# Nanobody design against an RNA-binding S4 domain protein

A phenylalanine in a loop near the target's C terminus was the most distinctive residue of this site, ringed in the starting model by side chains from the nanobody's framework and binding loops. The target was an RNA-binding S4 domain-containing protein from Aphanocapsa feldmannii. All complexes here were modelled, and the binding outcomes drawn from them are predictions, not measurements.

Target sequence: MADRIKLDSFLKAMNVVESGGIAKQLIGTGVVRVNGLVETRRGRKLVAGDQVEIRGTALEVPFLPLP

Starting nanobody: QVQLQQSGGGLVQAGGSLRLSCAASGRTFRTSAMGWFRQAPGKEREFVGGIFWKIGFITYADSVRGRFTISRDDAKATVYLQMNSLKPEDTAVYYCATVARDIVTRRISSSLIWGQGTQVTVSS

Modelled complex:
């Protein structure tokens, strides 16, 4: 229903990683946080305003309709 | 520094169509994501639609879904907003915005770069 982007796709789209395979590896190791909580599922669906943290960088998910 | 140049607005009768363009400066510049927003007089700027270039993900606000279409021309570093079946409530200044790859590496938030705005007026 709501337009959502998967966590691995978001990291690829924002040039944090070069591929979905690299994203899967990083997410699986527990170095990625969504809204302050560790997320190990590469398919975690994101909505506008979600905060994604990796490698000391925080990214707010842009350009999606508000939930 | 990235600059966005907008074009394509104007006056149109209800039911008509317009296509807006948003061109990023520098052919070697690559955008990670771009969005369209609009602001009617006396209202807050609102999201219209967005595109994540690398993965081809496109989304729209419910108020325009099915009437507006986003497309891109990678060679021209340009994003288009095709607006069909226009209604008087679509009257607004339309803005494009981007998150450049350099912005993605910054801590805190996705700082946006905005185009200059293009007036769209839909008469009844």
């Amino acid at each position: 229903m709501a337009d959502r982007i998967k966590l691995d796709s978001f990291l690829k789209a924002m040039n944090v990683v070069e591929s979905g395979g690299i994203a899967k590896q990083l997410i699986g190791t527990g170095v990625v946080r969504v809204n302050g909580l560790v997320e190990t599922r590469r398919g975690r669906k994101l909505v506008a305003g979600d905060q994604v943290e990796i490698r000391g960088t925080a990214l707010e998910v842009p350009f999606l309709p508000l939930p | 520094q990235v600059q966005l140049q907008q074009s394509g607005g104007g006056l149109v009768q209800a039911g008509g169509s317009l296509r807006l363009s948003c061109a990023a400066s520098g052919r070697t510049f690559r955008t990670s994501a771009m969005g369209w927003f609009r602001q009617a007089p006396g209202k807050e700027r609102e999201f219209v639609g967005g595109i994540f270039w690398k993965i081809g993900f496109i989304t729209y606000a419910d108020s325009v879904r099915g009437r507006f279409t986003i497309s891109r021309d990678d060679a021209k570093a340009t994003v288009y907003l095709q607006m069909n079946s226009l209604k008087p409530e679509d009257t607004a200044v339309y803005y494009c915005a981007t998150v450049a790859r350099d912005i993605v590496t910054r801590r805190i938030s996705s700082s946006l770069i905005w185009g200059q705005g293009t007036q769209v007026t839909v008469s009844s």

Numbering runs sequentially along each chain and follows no antibody scheme. That phenylalanine, target Phe63, was surrounded by binder Ala33, Phe37, Phe47, Phe52, Ala97, Val99 and Leu112. The binder's CDR2 also covered a target helix including Ser9 to Met14, and binder Arg65 formed a salt bridge with target Asp3. In each round a script made substitutions in the reference, meaning the best design so far.

## Round 1: Gly35→Arg and Phe57→Ser

Once Gly35→Arg and Phe57→Ser were introduced, the predicted interaction weakened sharply. No reliable pose emerged. Binder Gly35 in CDR1 had grazed target Phe63, where a long, charged arginine may not fit. Phe57 in CDR2 had rested against target Arg4 and Leu64, which serine would cover poorly. Either change could have been responsible.

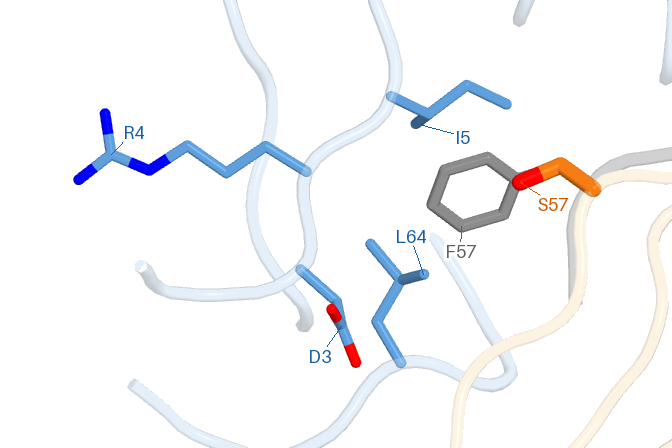
Phe57→Ser, overlaid on the earlier pose, near target Asp3, Arg4, Ile5 and Leu64, with the old side chain gray, the new one orange and target residues blue. The close-ups each come from a single predicted structure, whose polar contacts are dashed; the text goes by what most predictions agree on, which may be fewer bonds.

## Round 2: Thr59→Arg and Ser110→Lys

The variant assessed here carried Thr59→Arg and Ser110→Lys, and its predicted binding was far weaker than the reference's. It could not be placed with confidence. Binder Thr59 in CDR2 had hydrogen-bonded to target Asp3 and touched Leu64 and Pro65, whereas Ser110 in CDR3 had no lasting contact. Arginine could complement an aspartate, but may have been too bulky here.

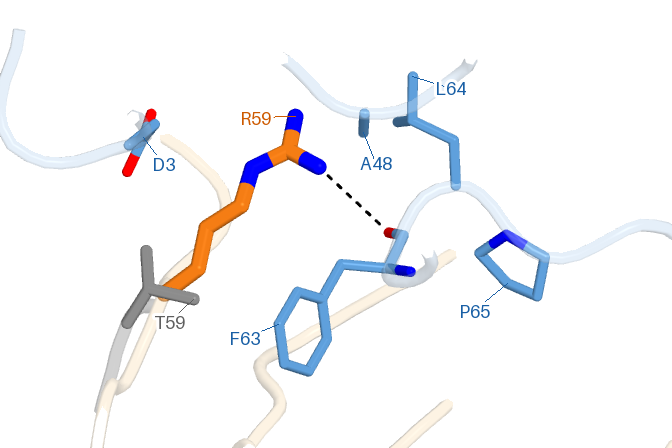
Thr59→Arg among target Asp3, Phe63, Leu64 and Pro65.

## Round 3: Ser32→Tyr and Ile55→Lys

Taken as a whole, the variant with Ser32→Tyr and Ile55→Lys was expected to bind far less tightly. Its pose was uncertain. Binder Ser32 in CDR1 had met target Met14, and Ile55 in CDR2 had lain across Ile5, Ser9, Lys12 and Ala13. Tyrosine may have crowded the first spot, or lysine may have brought unwelcome charge beside target Lys12.

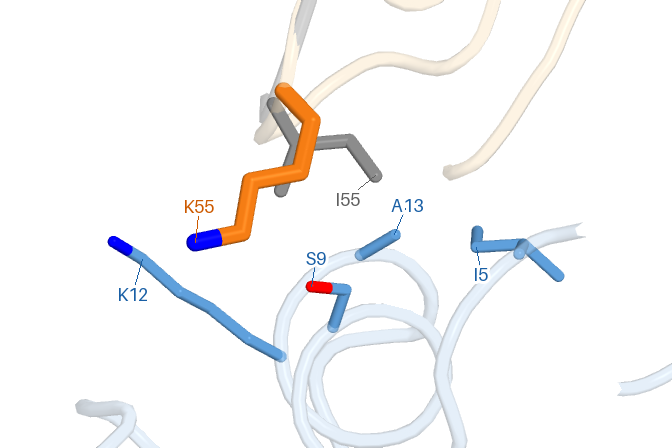
Ile55→Lys, overlaid on the earlier pose, beside target Ile5, Ser9, Lys12 and Ala13.

## Round 4: Met34→Leu, Gly50→Met and Lys54→Pro

In silico, Met34→Leu, Gly50→Met and Lys54→Pro together lowered affinity greatly. The modelling gave no dependable complex. Binder Met34 in CDR1 and Gly50 in CDR2 had both skimmed target Phe63, so added bulk at position 50 could have obstructed it. Lys54 in CDR2 had leaned on target Lys12 and hydrogen-bonded to Asn15, and proline might have disrupted both contacts.

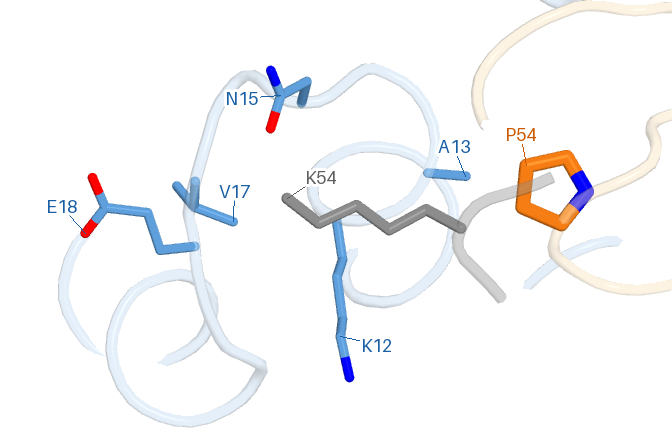
Lys54→Pro near target Lys12, Ala13, Asn15 and Glu18.

## Round 5: Ser32→Gly, Phe57→Lys and Thr105→Ser

For the variant with Ser32→Gly, Phe57→Lys and Thr105→Ser, predicted binding stayed about the same, and the reference was retained. Binder Gly32 gave up target Met14 and only brushed Ala13. Lys57 traded phenylalanine's contacts for one with target Ile5 and a hydrogen bond to the Arg4 backbone, suggesting that a ring was not essential. Position 105 in CDR3 stayed clear of the target. Binder Thr59 switched its hydrogen bond from target Asp3 to the Phe63 backbone and left Pro65.

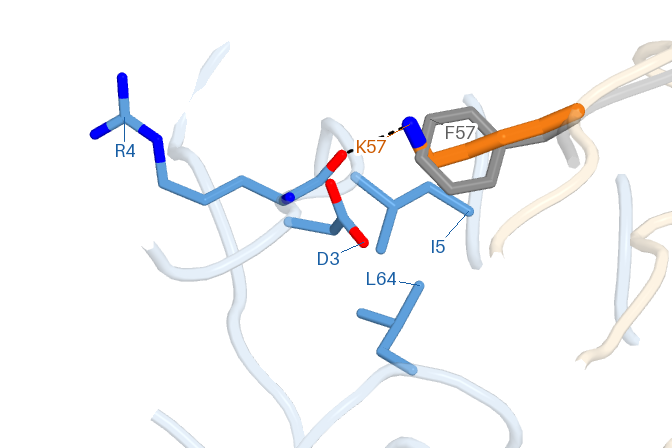
Phe57→Lys beside target Asp3, Arg4, Ile5 and Leu64.

## Round 6: Gly50→Lys and Lys54→Pro

With Gly50→Lys and Lys54→Pro in place, the modelled interaction became much weaker. Again the pose was unresolved. As in round 4, a long side chain replaced a binder glycine beside target Phe63, and proline replaced the residue bonded to target Asn15. Since both positions changed both times, their effects could not be separated.

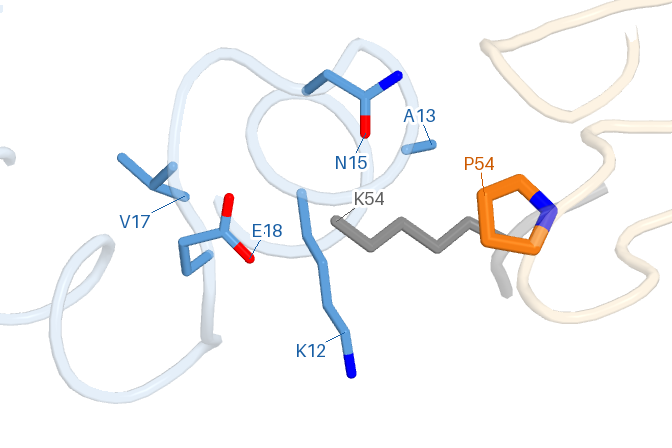
Lys54→Pro, overlaid on the earlier pose, near target Lys12, Ala13 and Asn15.

## Round 7: Ser32→Pro and Ile103→Tyr

The variant combining Ser32→Pro and Ile103→Tyr had stronger predicted binding and became the reference. Binder Pro32 kept serine's contact with target Met14, offering a less polar surface and perhaps stiffening CDR1. Neither residue at position 103 in CDR3 engaged the target consistently, but binder Ile108 now reached target Met14 and Leu59. The gain may have come from CDR3 settling onto these hydrophobic residues.

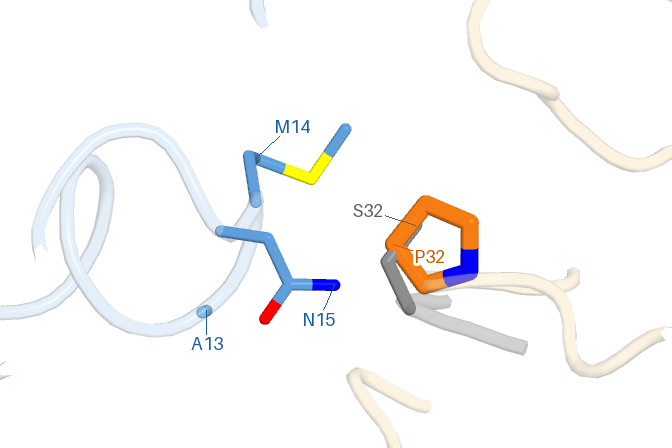
Ser32→Pro beside target Ala13, Met14 and Asn15.

## Round 8: Arg107→Asn

Taken alone, Arg107→Asn was expected to leave binding about as tight as before, and it was not kept. Binder Arg107 in CDR3 had touched target Ala58, whereas asparagine found no regular partner. That peripheral contact apparently contributed little.

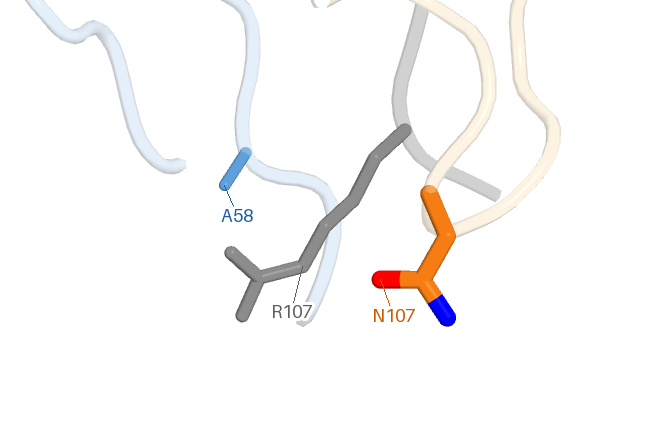
Arg107→Asn near target Ala58.

## Round 9: Phe57→Pro

In silico, Phe57→Pro cut affinity severely. No trustworthy pose was found. Binder Phe57 had spanned target Arg4 and Leu64. Proline lacks the reach of phenylalanine or of the lysine tolerated in round 5, and its constrained backbone may also have distorted CDR2.

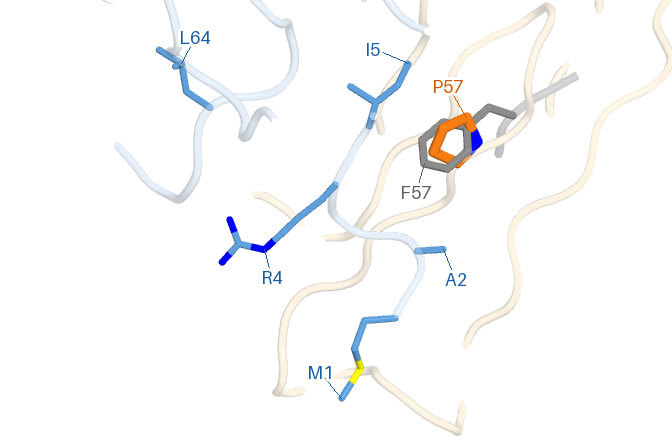
Phe57→Pro near target Arg4, Ile5 and Leu64.

## Round 10: Met34→Tyr, Trp53→Leu and Arg106→Pro

For the variant with Met34→Tyr, Trp53→Leu and Arg106→Pro, predicted binding improved, and all three were carried forward. Binder position 34 still only skimmed target Phe63, position 53 in CDR2 remained out of contact, and Pro106 in CDR3 lost arginine's faint touch on target Ala58. Elsewhere, binder Tyr103 replaced Ile108 against target Met14, and Phe52 drew away from Phe63. The substituted residues' own contacts did not explain the gain, which may have reflected reshaped loops.

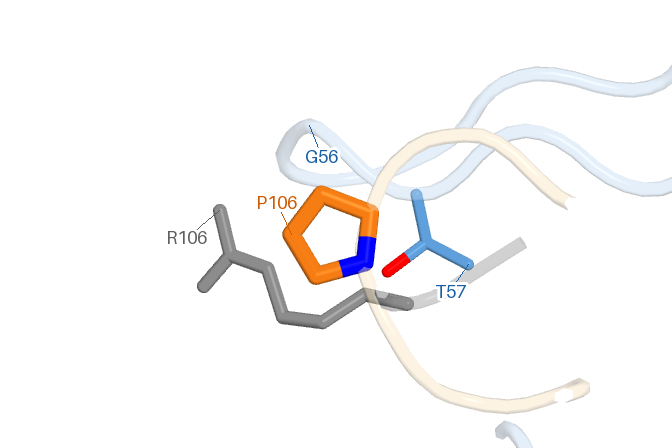
Arg106→Pro near target Gly56 and Thr57.

## Round 11: Arg30→Ile, Tyr34→Met and Leu112→Tyr

Once Arg30→Ile, Tyr34→Met and Leu112→Tyr were introduced, the predicted interaction weakened. Binder position 30 in CDR1 stayed off the target, and position 34 remained marginal to Phe63. Tyr112 in CDR3 kept leucine's contact with target Phe63 and added Pro62, while binder Phe57 and Thr59 gained contacts with target Ala2. These additions did not account for the decline, though undoing part of round 10 might have contributed.

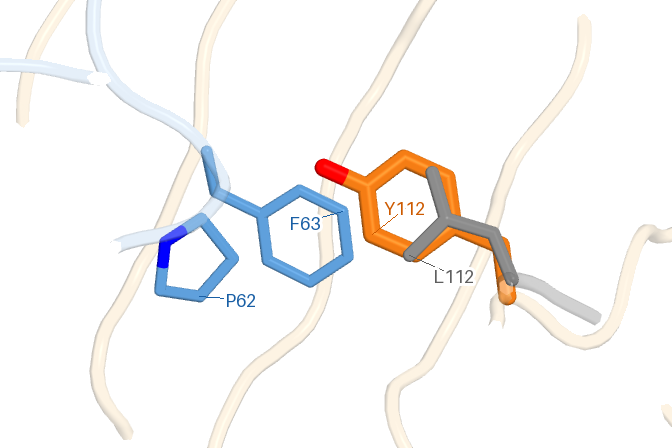
Leu112→Tyr beside target Pro62 and Phe63.

## Round 12: Phe52→Ile, Tyr103→Phe and Leu112→Ile

This variant carried Phe52→Ile, Tyr103→Phe and Leu112→Ile, and its computed binding fell far below the reference's. Its placement was unreliable. Binder Phe52 in CDR2 had filled a hydrophobic patch formed by target Ile5, Phe10, Ala13, Met14, Pro62 and Leu64. Tyr103 had covered target Met14 and Leu59, and Leu112 had flanked Phe63. All three replacements were hydrophobic, so shape probably mattered, with loss of the Phe52 ring a plausible but unisolated cause.

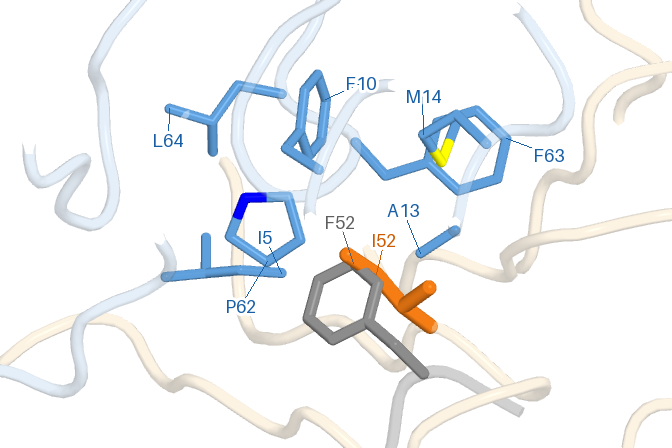
Phe52→Ile among target Ile5, Phe10, Ala13, Met14, Pro62, Phe63 and Leu64.

## Round 13: Thr59→Ser

On its own, Thr59→Ser was expected to tighten binding, and this variant became the reference. Binder Ser59 still touched target Asp3 but hydrogen-bonded to the Phe63 backbone instead, giving up threonine's contacts with Leu64 and Pro65. In the binder framework, the Tyr60 backbone gained a hydrogen bond to target Asp3, and Arg65 gained one to the Met1 backbone. Removing a methyl group may have let the target's N terminus settle closer.

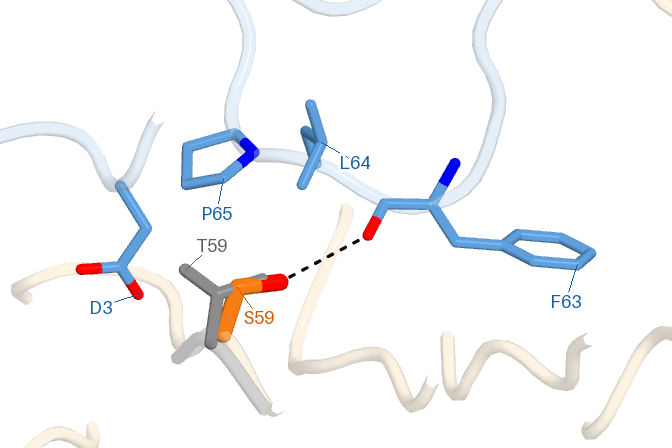
Thr59→Ser among target Asp3, Phe63, Leu64 and Pro65.

## Round 14: Gly35→Arg and Lys54→Arg

In silico, Gly35→Arg with Lys54→Arg reduced affinity drastically. The complex could not be modelled convincingly. Arginine preserved the charge of binder Lys54, though not necessarily its fit against target Lys12 and Asn15. Gly35→Arg was the more radical change and had also appeared in round 1, making crowding near target Phe63 the likelier explanation.

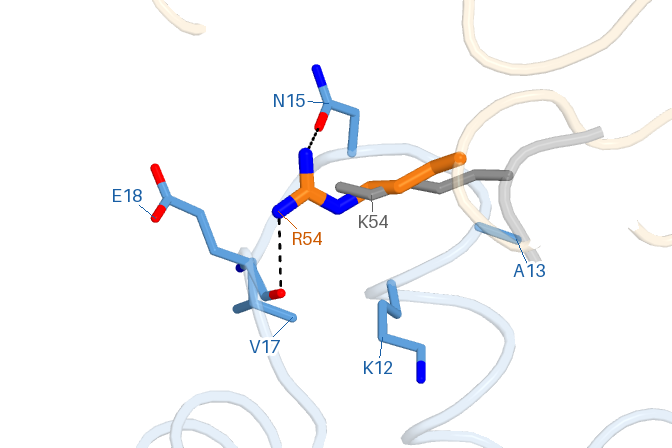
Lys54→Arg near target Lys12, Asn15 and Glu18.

## Round 15: Ser59→Asn, Val99→Ala and Ile108→Leu

For the variant with Ser59→Asn, Val99→Ala and Ile108→Leu, predicted binding deteriorated greatly. Binder Asn59 kept the bond to the target Phe63 backbone but exchanged Asp3 for Leu64 and Pro65. In CDR3, Ala99 lost valine's hold on target Met14, Pro62 and Phe63, and Leu108 merely grazed Met14 and Glu60, without the earlier backbone hydrogen bond to Glu60. Binder Tyr103 left target Met14 and Leu59, and Arg65 lost its bond to Met1. CDR3 appeared to have loosened broadly.

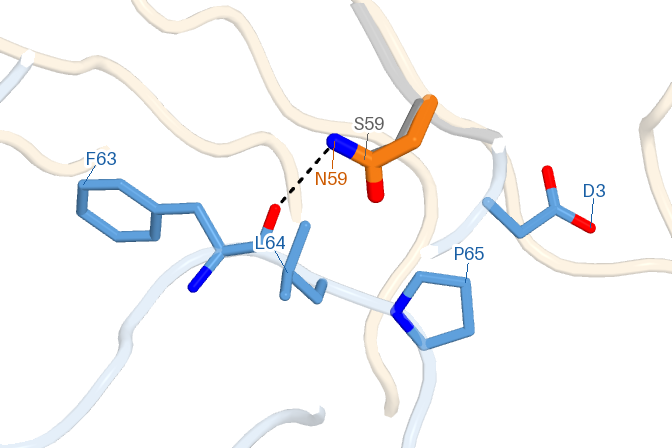
Ser59→Asn among target Asp3, Phe63, Leu64 and Pro65.

## Round 16: Arg107→Ser

Once Arg107→Ser was introduced, the predicted interaction persisted essentially unaltered, and the reference stood. Binder Arg107 had only brushed target Glu60, and serine made no lasting contact. Binder Phe57 also slipped off target Asp3. As in round 8, the arginine seemed dispensable, even near an acidic residue.

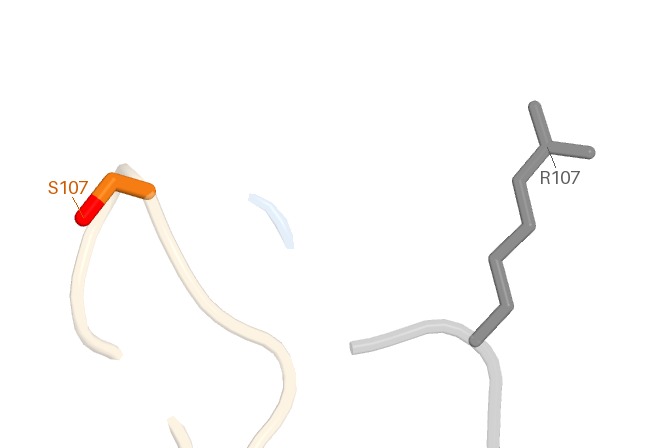
Arg107→Ser, with the old binder overlaid on the new pose and no target residue near enough to draw.

## Round 17: Pro32→Gly, Tyr34→Gly and Arg107→Gln

The variant bearing Pro32→Gly, Tyr34→Gly and Arg107→Gln had much weaker predicted binding than the reference. Binder Gly32 lost target Met14, Gly34 remained marginal to Phe63, and Gln107 lost the faint contact with Glu60. Binder Ser59 moved its hydrogen bond from target Phe63 to Asp3, Phe57 left Asp3, and Arg65 released Met1, although Ile108 gained Leu59. Since Gly32 and changes at 107 had been tolerated earlier, emptying position 34, or loosening CDR1 with two glycines, seemed the likelier cause.

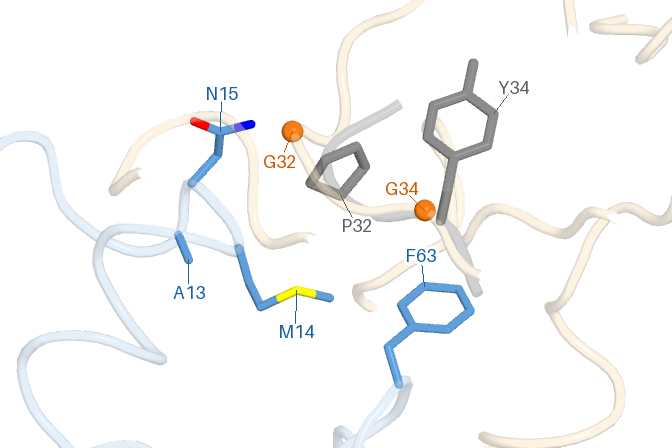
Pro32→Gly and Tyr34→Gly near target Ala13, Met14, Asn15 and Phe63.

## Round 18: Ala33→Ile and Ile108→Ser

Taken together, Ala33→Ile and Ile108→Ser were expected to make binding far less tight. Binder Ile33 in CDR1 extended alanine's contact with target Phe63 to Met14 and Pro62, but binder Phe52 lost Met14, as though displaced. Ser108 lost the backbone hydrogen bond to target Glu60, while binder Phe57 and Arg65 lost their contacts with Asp3 and Met1, respectively. Crowding at the centre and a looser CDR3 could both have contributed.

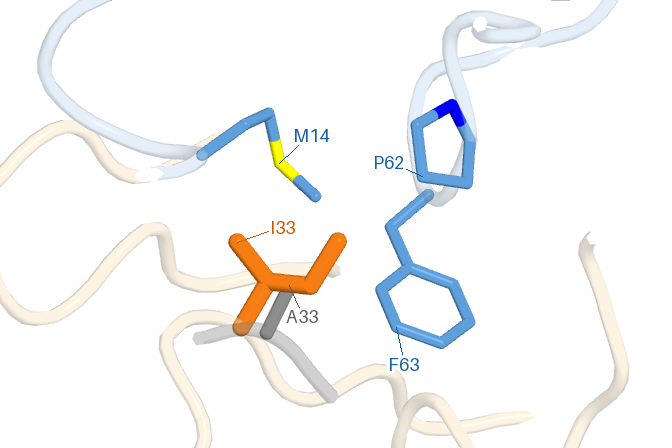
Ala33→Ile beside target Met14, Pro62 and Phe63.

## The resulting design

The best design was that of round 13, carrying Ser32→Pro, Met34→Tyr, Trp53→Leu, Thr59→Ser, Ile103→Tyr and Arg106→Pro. Its predicted binding was far stronger than the starting nanobody's, and its interface was modelled with confidence.

Final nanobody: QVQLQQSGGGLVQAGGSLRLSCAASGRTFRTPAYGWFRQAPGKEREFVGGIFLKIGFISYADSVRGRFTISRDDAKATVYLQMNSLKPEDTAVYYCATVARDYVTPRISSSLIWGQGTQVTVSS

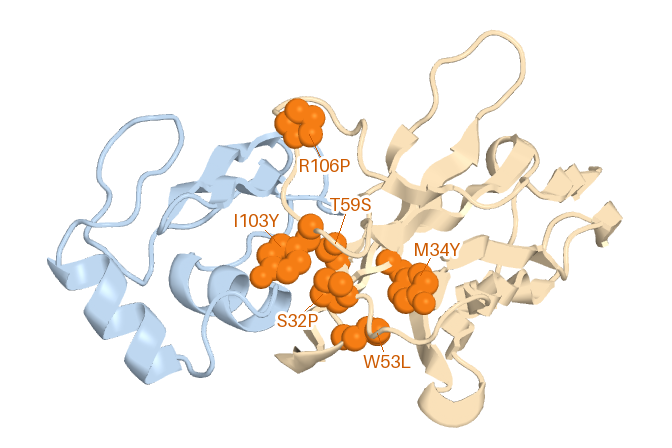
The whole final complex, with the target pale blue, the binder pale orange and side chains that differ from the start as orange spheres.

## What the target wants from a binder

The predictions favored a snug hydrophobic pocket for target Phe63, lined by binder Ala33, Phe37, Phe47, Ala97, Val99 and Leu112, with glycines retained at 35 and 50. Beside it, they favored aromatic Phe52 and aliphatic Ile55 against the target helix, Lys54 bonded to target Asn15, and Pro32 and Tyr103 around target Met14. Binder Ile108 supplied a backbone bond to target Glu60. Most of these preferences were inferred from contacts or combined substitutions.

Evidence from single substitutions favored serine over threonine at binder position 59, where a small hydroxyl side chain accompanied new bonds from Tyr60 and Arg65 to the target's N terminus. Position 57 appeared to suit a side chain with reach, either phenylalanine or lysine, while position 107 was permissive.

The predictions argued against proline at 57 and, less directly, against proline at 54, lysine at 55, bulk or charge in the Phe63 pocket, smaller residues at 52 or 99, replacing Ile108, and paired glycines at 32 and 34.